# A nanobody against a bacterial MoaD/ThiS family protein

Target sequence: MIARYRVRIPSPLRSYTRGHDEVIVTLPELSPDHGPPLRAIIAALDSSFPGIRFRMVDEQGKLRPHIAIFLGPKAVRDLGTPVAPDTDVMIVAALSGGD

Starting nanobody, numbered sequentially rather than by an antibody scheme: QVQLQESGGGLVQAGGSLRLSCAASGRTFSIYSFGWYRQAPGKEREFVATIYRGGDTKYADSVKGRFTISRDNAKNTVYLQMNSLKPEDTAVYYCAANDVEIEIRGRVVDSLMEYWGQGTQVTVSS

Folding the sequences together gives this model.
């Protein structure tokens, strides 16, 4: 089984995706009950767009404070969160100047 | 996880042909894209060919028209048919795989290969 995810890219990160605001990520489905963890989707992005992961995730594997990620309508900060098949993933970057 | 084992390398005269095989084991074969890469002594590893999950292929310019990548999902095997071989084709050939695909506007974008075989030597004599 394979799972397909529409990932929305915030404008500060679009230089990594050649200016595109949306990419499709396809991953193998590892569990019949739920999809891969969010970190696997982020790693998949980095495999094609080197450097994009570090813009969102720090050296300790935590989501950076100015980055929010929505799985459908739900905001999540735990990169271990399973992402159900066909769930849209929206990455949001805050534009505050205090980072 | 997938394990990859190449075979079919050897010594061949220029103008000759070889077929490389890459046996894949472990996870379901059909979820992978596969590629062939090669590395000559003292040179960087270079791309040769890719076959994507859906069967589309891509080739390096240096091998277009001479090499053909294919897959047999029933045998869990990827092939590289190499024709009209030249001394410049001498290298260790590596099979590689990835179970991730990224698309922008319906077109697959190249990704770093995650899984690698141990390589098979191809030597083309003049």
């Amino acid at each position: 089984m394979i799972a397909r995810y529409r990932v929305r890219i915030p404008s500060p990160l679009r230089s990594y995706t050649r200016g595109h605001d949306e990419v499709i990520v396809t991953l193998p489905e590892l569990s019949p009950d739920h999809g891969p963890p969010l970190r696997a989707i982020i790693a998949a992005l980095d495999s094609s767009f080197p450097g994009i992961r570090f813009r969102m995730v720090d050296e300790q594997g935590k989501l950076r404070p100015h980055i929010a990620i929505f799985l459908g309508p739900k905001a999540v900060r735990d990169l271990g969160t399973p992402v159900a098949p066909d769930t849209d993933v929206m990455i949001v970057a805050a534009l505050s100047g205090g980072d | 996880q997938v394990q990859l084992q190449e075979s079919g390398g050897g010594l061949v005269q220029a103008g000759g042909s070889l077929r490389l095989s890459c046996a894949a084991s472990g996870r379901t074969f059909s979820i992978y894209s596969f590629g062939w890469y090669r590395q000559a002594p003292g040179k960087e590893r270079e791309f040769v060919a890719t076959i994507y999950r859906g069967g589309d292929t891509k080739y390096a310019d240096s091998v277009k028209g001479r090499f053909t990548i294919s897959r047999d999902n029933a045998k869990n095997t990827v092939y590289l048919q190499m024709n009209s071989l030249k001394p410049e084709d001498t290298a260790v050939y590596y099979c590689a795989a990835n179970d991730v695909e990224i698309e922008i506007r319906g077109r697959v974008v190249d990704s770093l290969m995650e899984y690698w075989g141990q390589g098979t030597q191809v030597t083309v004599s003049s």

All structures and effects on binding described here were computed predictions, not measurements.

## CDR3 along the target's strand and helix

Design 1 put glycine in place of both Glu103 and Ser111 in the nanobody's CDR3, and predicted affinity fell sharply. Glu103 had formed a salt bridge with target Arg4 and paired its backbone with target Ile24, while Ser111 had hydrogen-bonded to target Ser48. The variant could not be placed reliably, perhaps because the glycines loosened the loop.

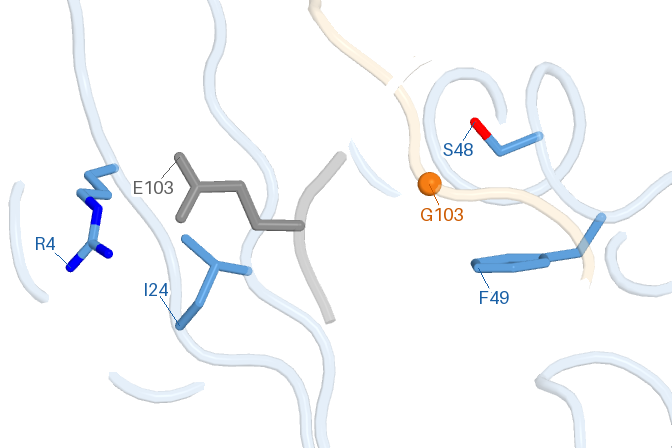
Glycine in place of Glu103, overlaid on the earlier pose near target Arg4 and Ile24, with the old side chain gray, the new residue orange and target residues blue. In every panel, a dashed line is a polar contact in that particular model; a bond that most other predictions lack is treated as absent in the text.

Design 2 had aspartate in place of Val100, threonine in place of Ser111 and phenylalanine in place of Leu112. The modelled interface deteriorated severely, leaving no dependable binding mode. Val100 had rested against target Leu27 and Ala44, a nonpolar spot likely to disfavor a charge, though the other edits, beside target Ser47, may have contributed.

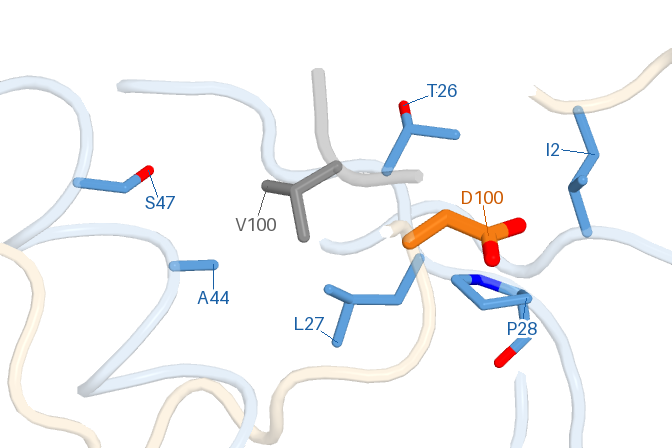
Aspartate in place of Val100, overlaid on the earlier pose near target Leu27 and Ala44.

With valine in place of Ile102 and aspartate in place of Glu103, design 3 showed a large decrease in predicted affinity. Ile102 had nestled among target Val25, Ala44, Ser48 and Phe49. Both edits shortened a side chain, and aspartate may have fallen short of target Arg4, but the pose was too uncertain to tell.

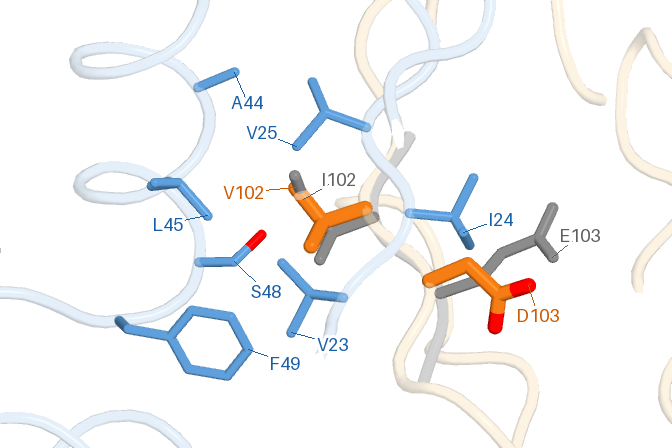
Valine in place of Ile102 and aspartate in place of Glu103, with target Ile24, Val25, Ala44 and Phe49.

Design 4, with threonine in place of Asp99 and tyrosine in place of Val109, was predicted to be strongly deleterious. The original residues had lain against target Pro28 and Phe49, respectively. Tyrosine may have been too bulky for its site, although no trustworthy complex emerged to show this.

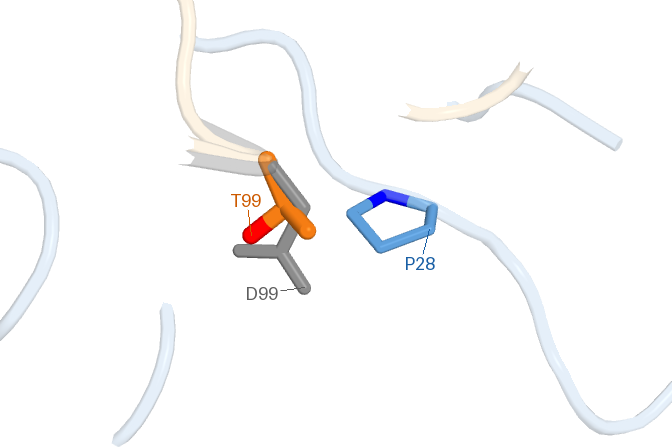
Threonine in place of Asp99, beside target Pro28.

## CDR1 and the flanks of CDR3

Design 5 combined serine in place of Arg27, aspartate in place of Glu103 and asparagine in place of Ile104. Predicted affinity fell steeply, and the nanobody found no settled position. Arg27 in CDR1 had only grazed the target, whereas Ile104 had covered target His20, Val23 and Phe49. Polar asparagine probably suited that largely hydrophobic patch poorly, and shortening Glu103 may have added to the cost.

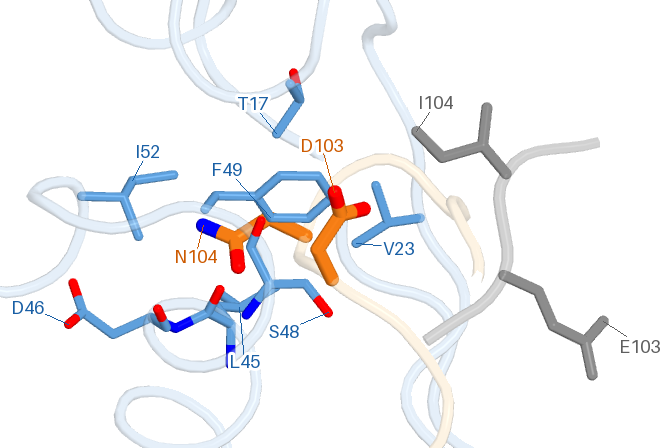
Asparagine in place of Ile104 and aspartate in place of Glu103, overlaid on the earlier pose near target Val23 and Phe49.

Design 6 carried tyrosine in place of Arg27 and threonine in place of Val109, and predicted affinity decreased. Tyr27 merely brushed target Leu30. Thr109 gave up valine's contact with target Phe49 and hydrogen-bonded to target Ser48, while binder Ser111 lost its own bond to that serine. Trading nonpolar packing for a relocated hydrogen bond seemed a poor exchange.

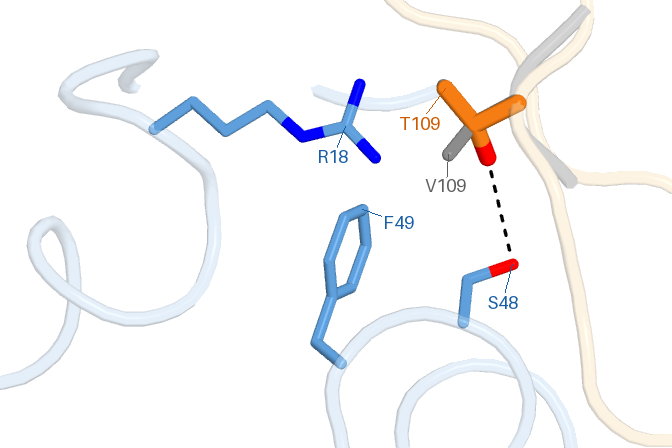
Threonine in place of Val109, with target Arg18, Ser48 and Phe49.

In design 7, with asparagine in place of Asp110 and arginine in place of Ser111, the modelled interface deteriorated. Position 110 lost its backbone hydrogen bond to target Ser48, and Arg111 made no lasting contact where serine had engaged target Ser47 and Ser48. A long side chain may have fitted poorly so close to the helix.

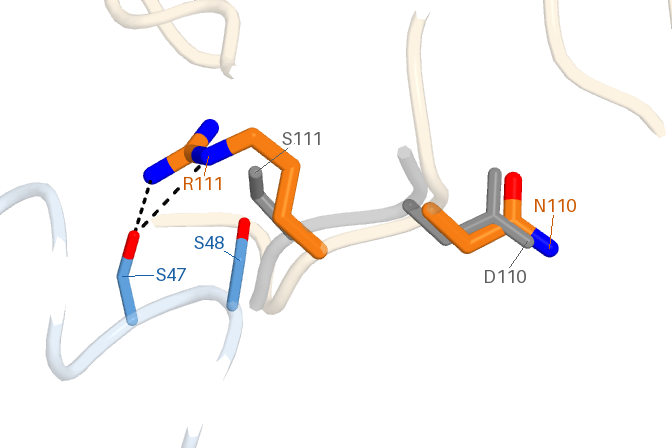
Arginine in place of Ser111 and asparagine in place of Asp110, beside target Ser47 and Ser48.

Design 8 introduced threonine in place of Asn98, asparagine in place of Asp110 and tyrosine in place of Met113. Predicted affinity decreased greatly. Of the replaced residues, only Asp110 had steadily contacted the target, at Ser48. With no reliable pose for the variant, the contacts did not explain a loss this large.

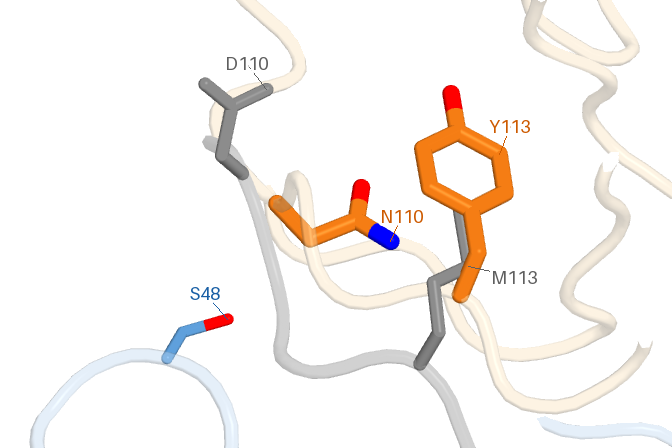
Asparagine in place of Asp110 and tyrosine in place of Met113, with target Ser48.

Leucine in place of Ile31 and lysine in place of Glu103, in design 9, were together predicted to be highly deleterious. Ile31 had leaned on target Ile2, and Glu103 had paired with the positive charge of target Arg4. Lysine plausibly turned that attraction into repulsion, though the new arrangement remained unresolved.

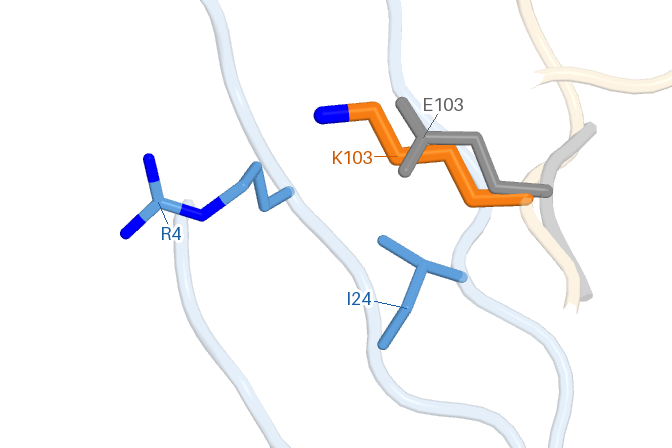
Lysine in place of Glu103, near target Arg4 and Ile24.

## The helix face and the edges of the site

Design 10 put valine in place of Ile102 and arginine in place of Leu112, and predicted affinity rose over that of the starting nanobody. Arg112 kept leucine's packing and backbone hydrogen bond with target Ser47 and added a salt bridge to target Asp46. Val102 held on to target Ser48 and Phe49 but no longer reached Val25 or Ala44. Nearby, binder Val109 gained contact with target Ser48, and binder Ile104 lost target Val23. The new charge pair may have outweighed the lost packing. Both edits were carried forward in the best design so far.

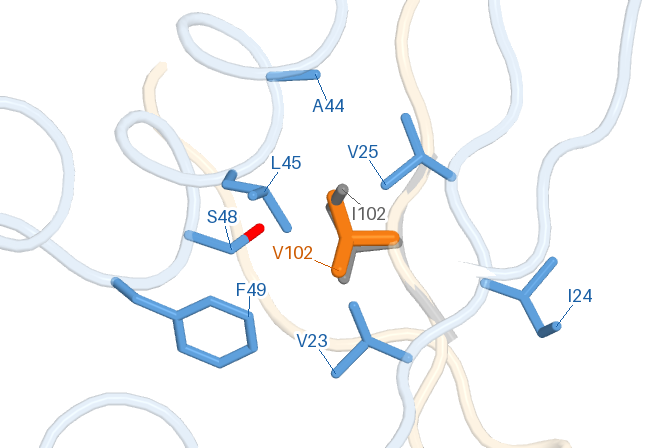
Valine in place of Ile102, among target Val25, Ala44, Ser48 and Phe49.

Design 11 added isoleucine in place of Arg53, leucine in place of Asp99 and glutamate in place of Arg105. Predicted affinity fell far below that of design 10. Leu99 still met target Pro28, but position 53 in CDR2 lost its contact with target Ile2. Glu105 stayed against target His20 without arginine's salt bridge to target Asp21, which the reversed charge may have repelled.

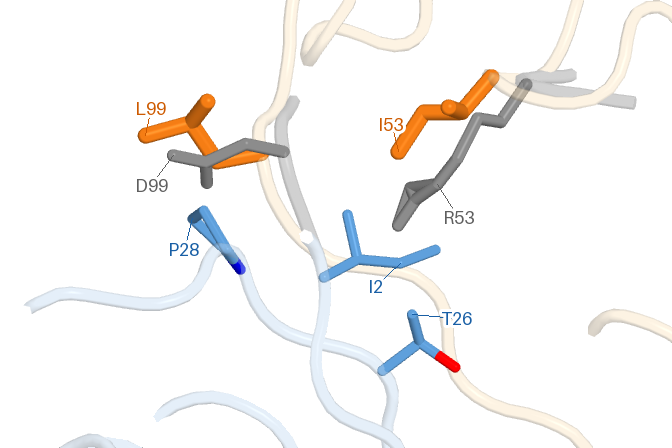
Leucine in place of Asp99 and isoleucine in place of Arg53, with target Ile2, Thr26 and Pro28.

Design 12 had threonine in place of Asn98, proline in place of Asp110 and threonine in place of Ser111, and the modelled interface improved. Pro110 preserved the backbone hydrogen bond to target Ser48, Thr111 only skimmed the helix, and position 98 still had no stable contact. Binder Arg105 gained a hydrogen bond to target His20, while binder Val109 lost touch with target Ser48. Proline may have stiffened the loop in a useful shape, but its effect was not isolated. All three edits were kept, making this the best design so far.

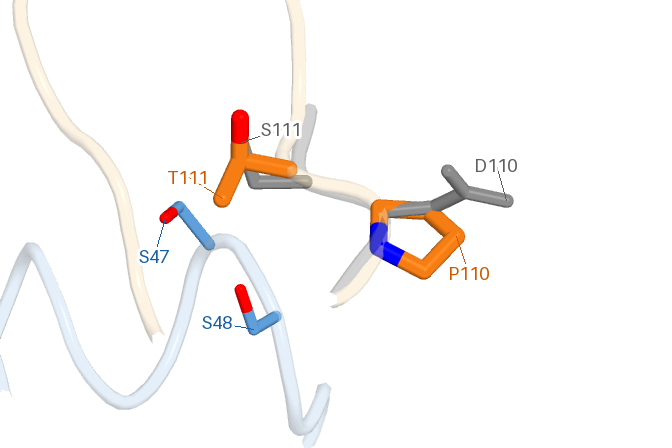
Threonine in place of Ser111 and proline in place of Asp110, beside target Ser47 and Ser48.

## The patch around target Phe49

Design 13, with serine in place of Thr28 and isoleucine in place of Val109, was predicted to be roughly neutral. Binder position 28 made no steady contact with either side chain. Ile109 retained target Phe49 and also reached Ser48, suggesting room for a slightly larger aliphatic group but little reward for it. Neither edit was kept.

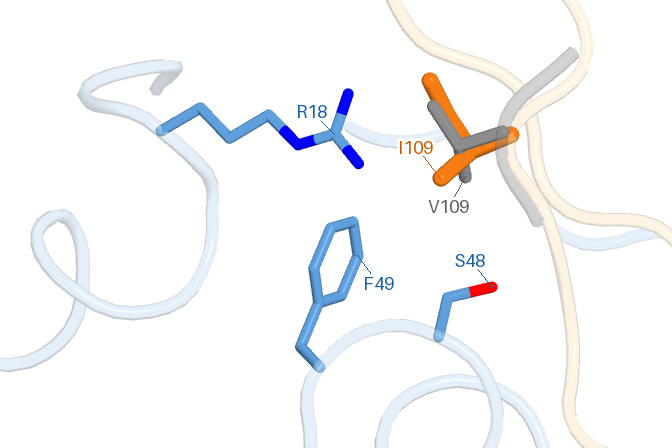
Isoleucine in place of Val109, with target Arg18, Ser48 and Phe49.

Design 14 brought tyrosine in place of Asp99, threonine in place of Glu101 and phenylalanine in place of Val102. The modelled interface deteriorated greatly, and no credible pose remained. Phenylalanine may have crowded valine's space against target Ser48 and Phe49. The other edits could also have disturbed the contact of Asp99 with target Pro28 or the backbone pairing of Glu101 with target Thr26.

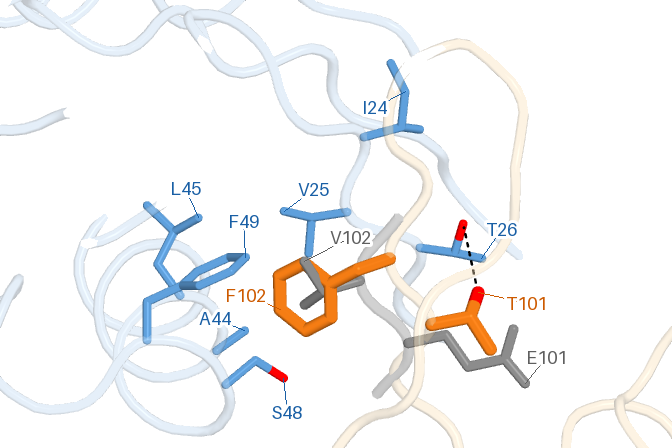
Phenylalanine in place of Val102 and threonine in place of Glu101, near target Thr26, Ser48 and Phe49.

## CDR2 and the target helix around Asp46

With tyrosine in place of Arg53 and glutamine in place of Arg112, design 15 showed a steep fall in predicted affinity. In the best design so far, Arg53 hydrogen-bonded to target Thr26; tyrosine rested on target Ile2 instead. Gln112 maintained the contacts with target Ser47 but, being uncharged, lost the salt bridge to Asp46. Either loss could have mattered.

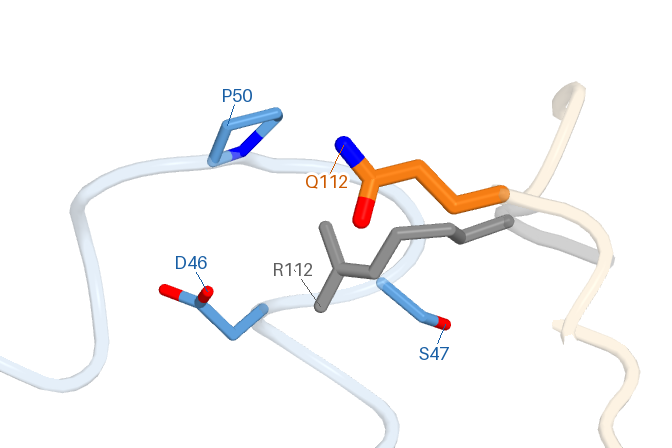
Glutamine in place of Arg112, with target Asp46, Ser47 and Pro50.

Design 16 used serine in place of Arg53, tryptophan in place of Arg105 and methionine in place of Arg112. Predicted affinity decreased sharply. Trp105 reproduced arginine's packing and hydrogen bond with target His20. The likelier costs were that Ser53 lost the bond to target Thr26 and Met112 offered no charge to target Asp46.

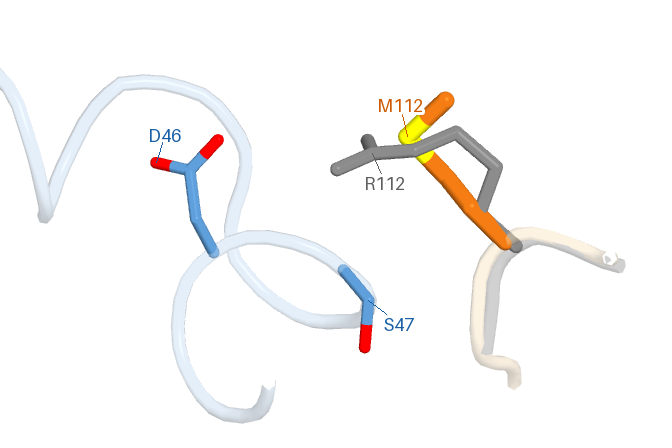
Methionine in place of Arg112, beside target Asp46 and Ser47.

Design 17 combined threonine in place of Val100, proline in place of Glu103 and threonine in place of Arg112. The set was predicted to be severely deleterious, and its placement was uncertain. Proline lacks a backbone amide hydrogen and may have broken the pairing with target Ile24. The threonines also put a hydroxyl by target Ala44 and removed the charge facing target Asp46.

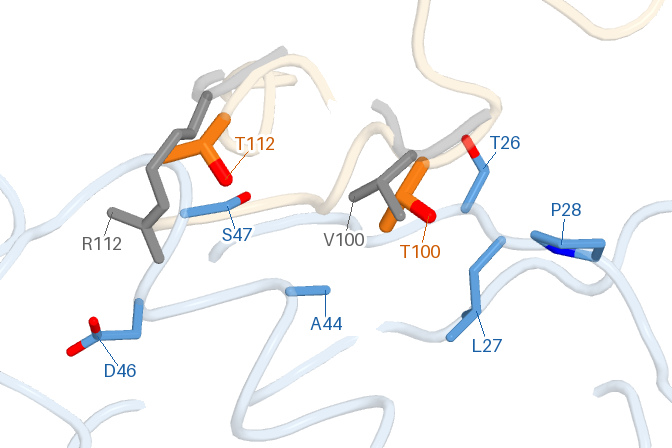
Threonine in place of both Arg112 and Val100, overlaid on the earlier pose near target Ala44, Asp46 and Ser47.

Design 18 carried tyrosine in place of Asp99, serine in place of Val100 and histidine in place of Pro110, and predicted affinity fell. All three positions kept their contacts, and Tyr99 added target Leu27. Binder Val102 reached target Val23 and binder Thr111 bonded to target Ser48, although binder Arg105 lost its hydrogen bond to target His20. These changes, mostly gains, did not readily explain the decline.

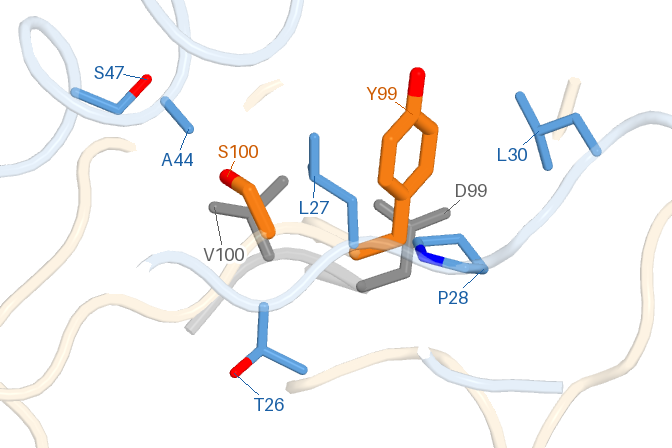
Tyrosine in place of Asp99 and serine in place of Val100, with target Leu27, Pro28 and Ala44.

Design 19 restored starting residues, with isoleucine in place of Val102, serine in place of Thr111 and leucine in place of Arg112. The modelled interface deteriorated. Ile102 regained target Val25 and Ala44, and Ser111 again hydrogen-bonded to target Ser48. However, the salt bridge to target Asp46 disappeared, as did the bond from binder Arg53 to target Thr26, suggesting that these were worth more than the recovered contacts.

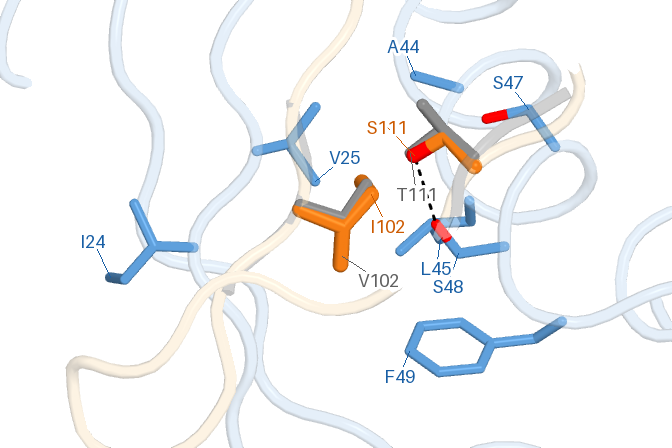
Isoleucine in place of Val102 and serine in place of Thr111, with target Val25, Ala44, Ser47 and Ser48.

## The whole interface

Design 12 was the best overall, with a large increase in predicted affinity over the start and a confidently modelled interface. It carried threonine in place of Asn98, valine in place of Ile102, proline in place of Asp110, threonine in place of Ser111 and arginine in place of Leu112.

Final sequence: QVQLQESGGGLVQAGGSLRLSCAASGRTFSIYSFGWYRQAPGKEREFVATIYRGGDTKYADSVKGRFTISRDNAKNTVYLQMNSLKPEDTAVYYCAATDVEVEIRGRVVPTRMEYWGQGTQVTVSS

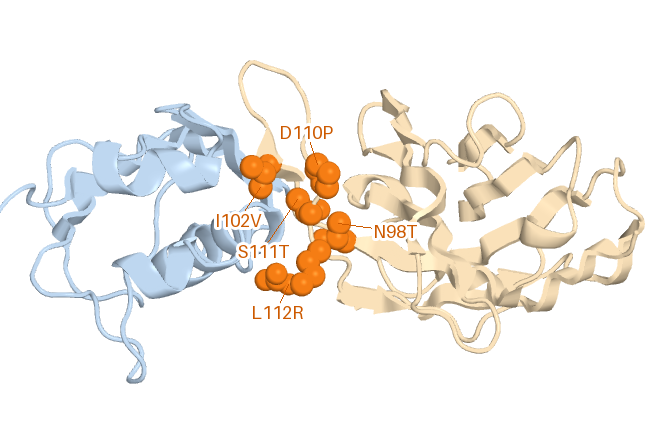
The final complex, with the target pale blue, the nanobody pale orange and side chains that differ from the start as orange spheres.

The predictions favored a CDR3 whose backbone bonded to the target's strand through Glu101 and Glu103 and to its helix through Pro110 and Arg112. They favored aliphatic side chains at binder positions 100, 102, 104 and 109 over target Ala44 and Phe49, and a positive charge at 112 facing target Asp46. Binder Ile31, Arg53, Asp99 and Arg105 supported the edges.

Because edits always came in groups, the lessons for single positions remained inferences. The predictions disfavored designs that replaced binder Glu103, Arg53 or Arg112, made the aliphatic positions polar, or put large aromatic rings at 102 or 109.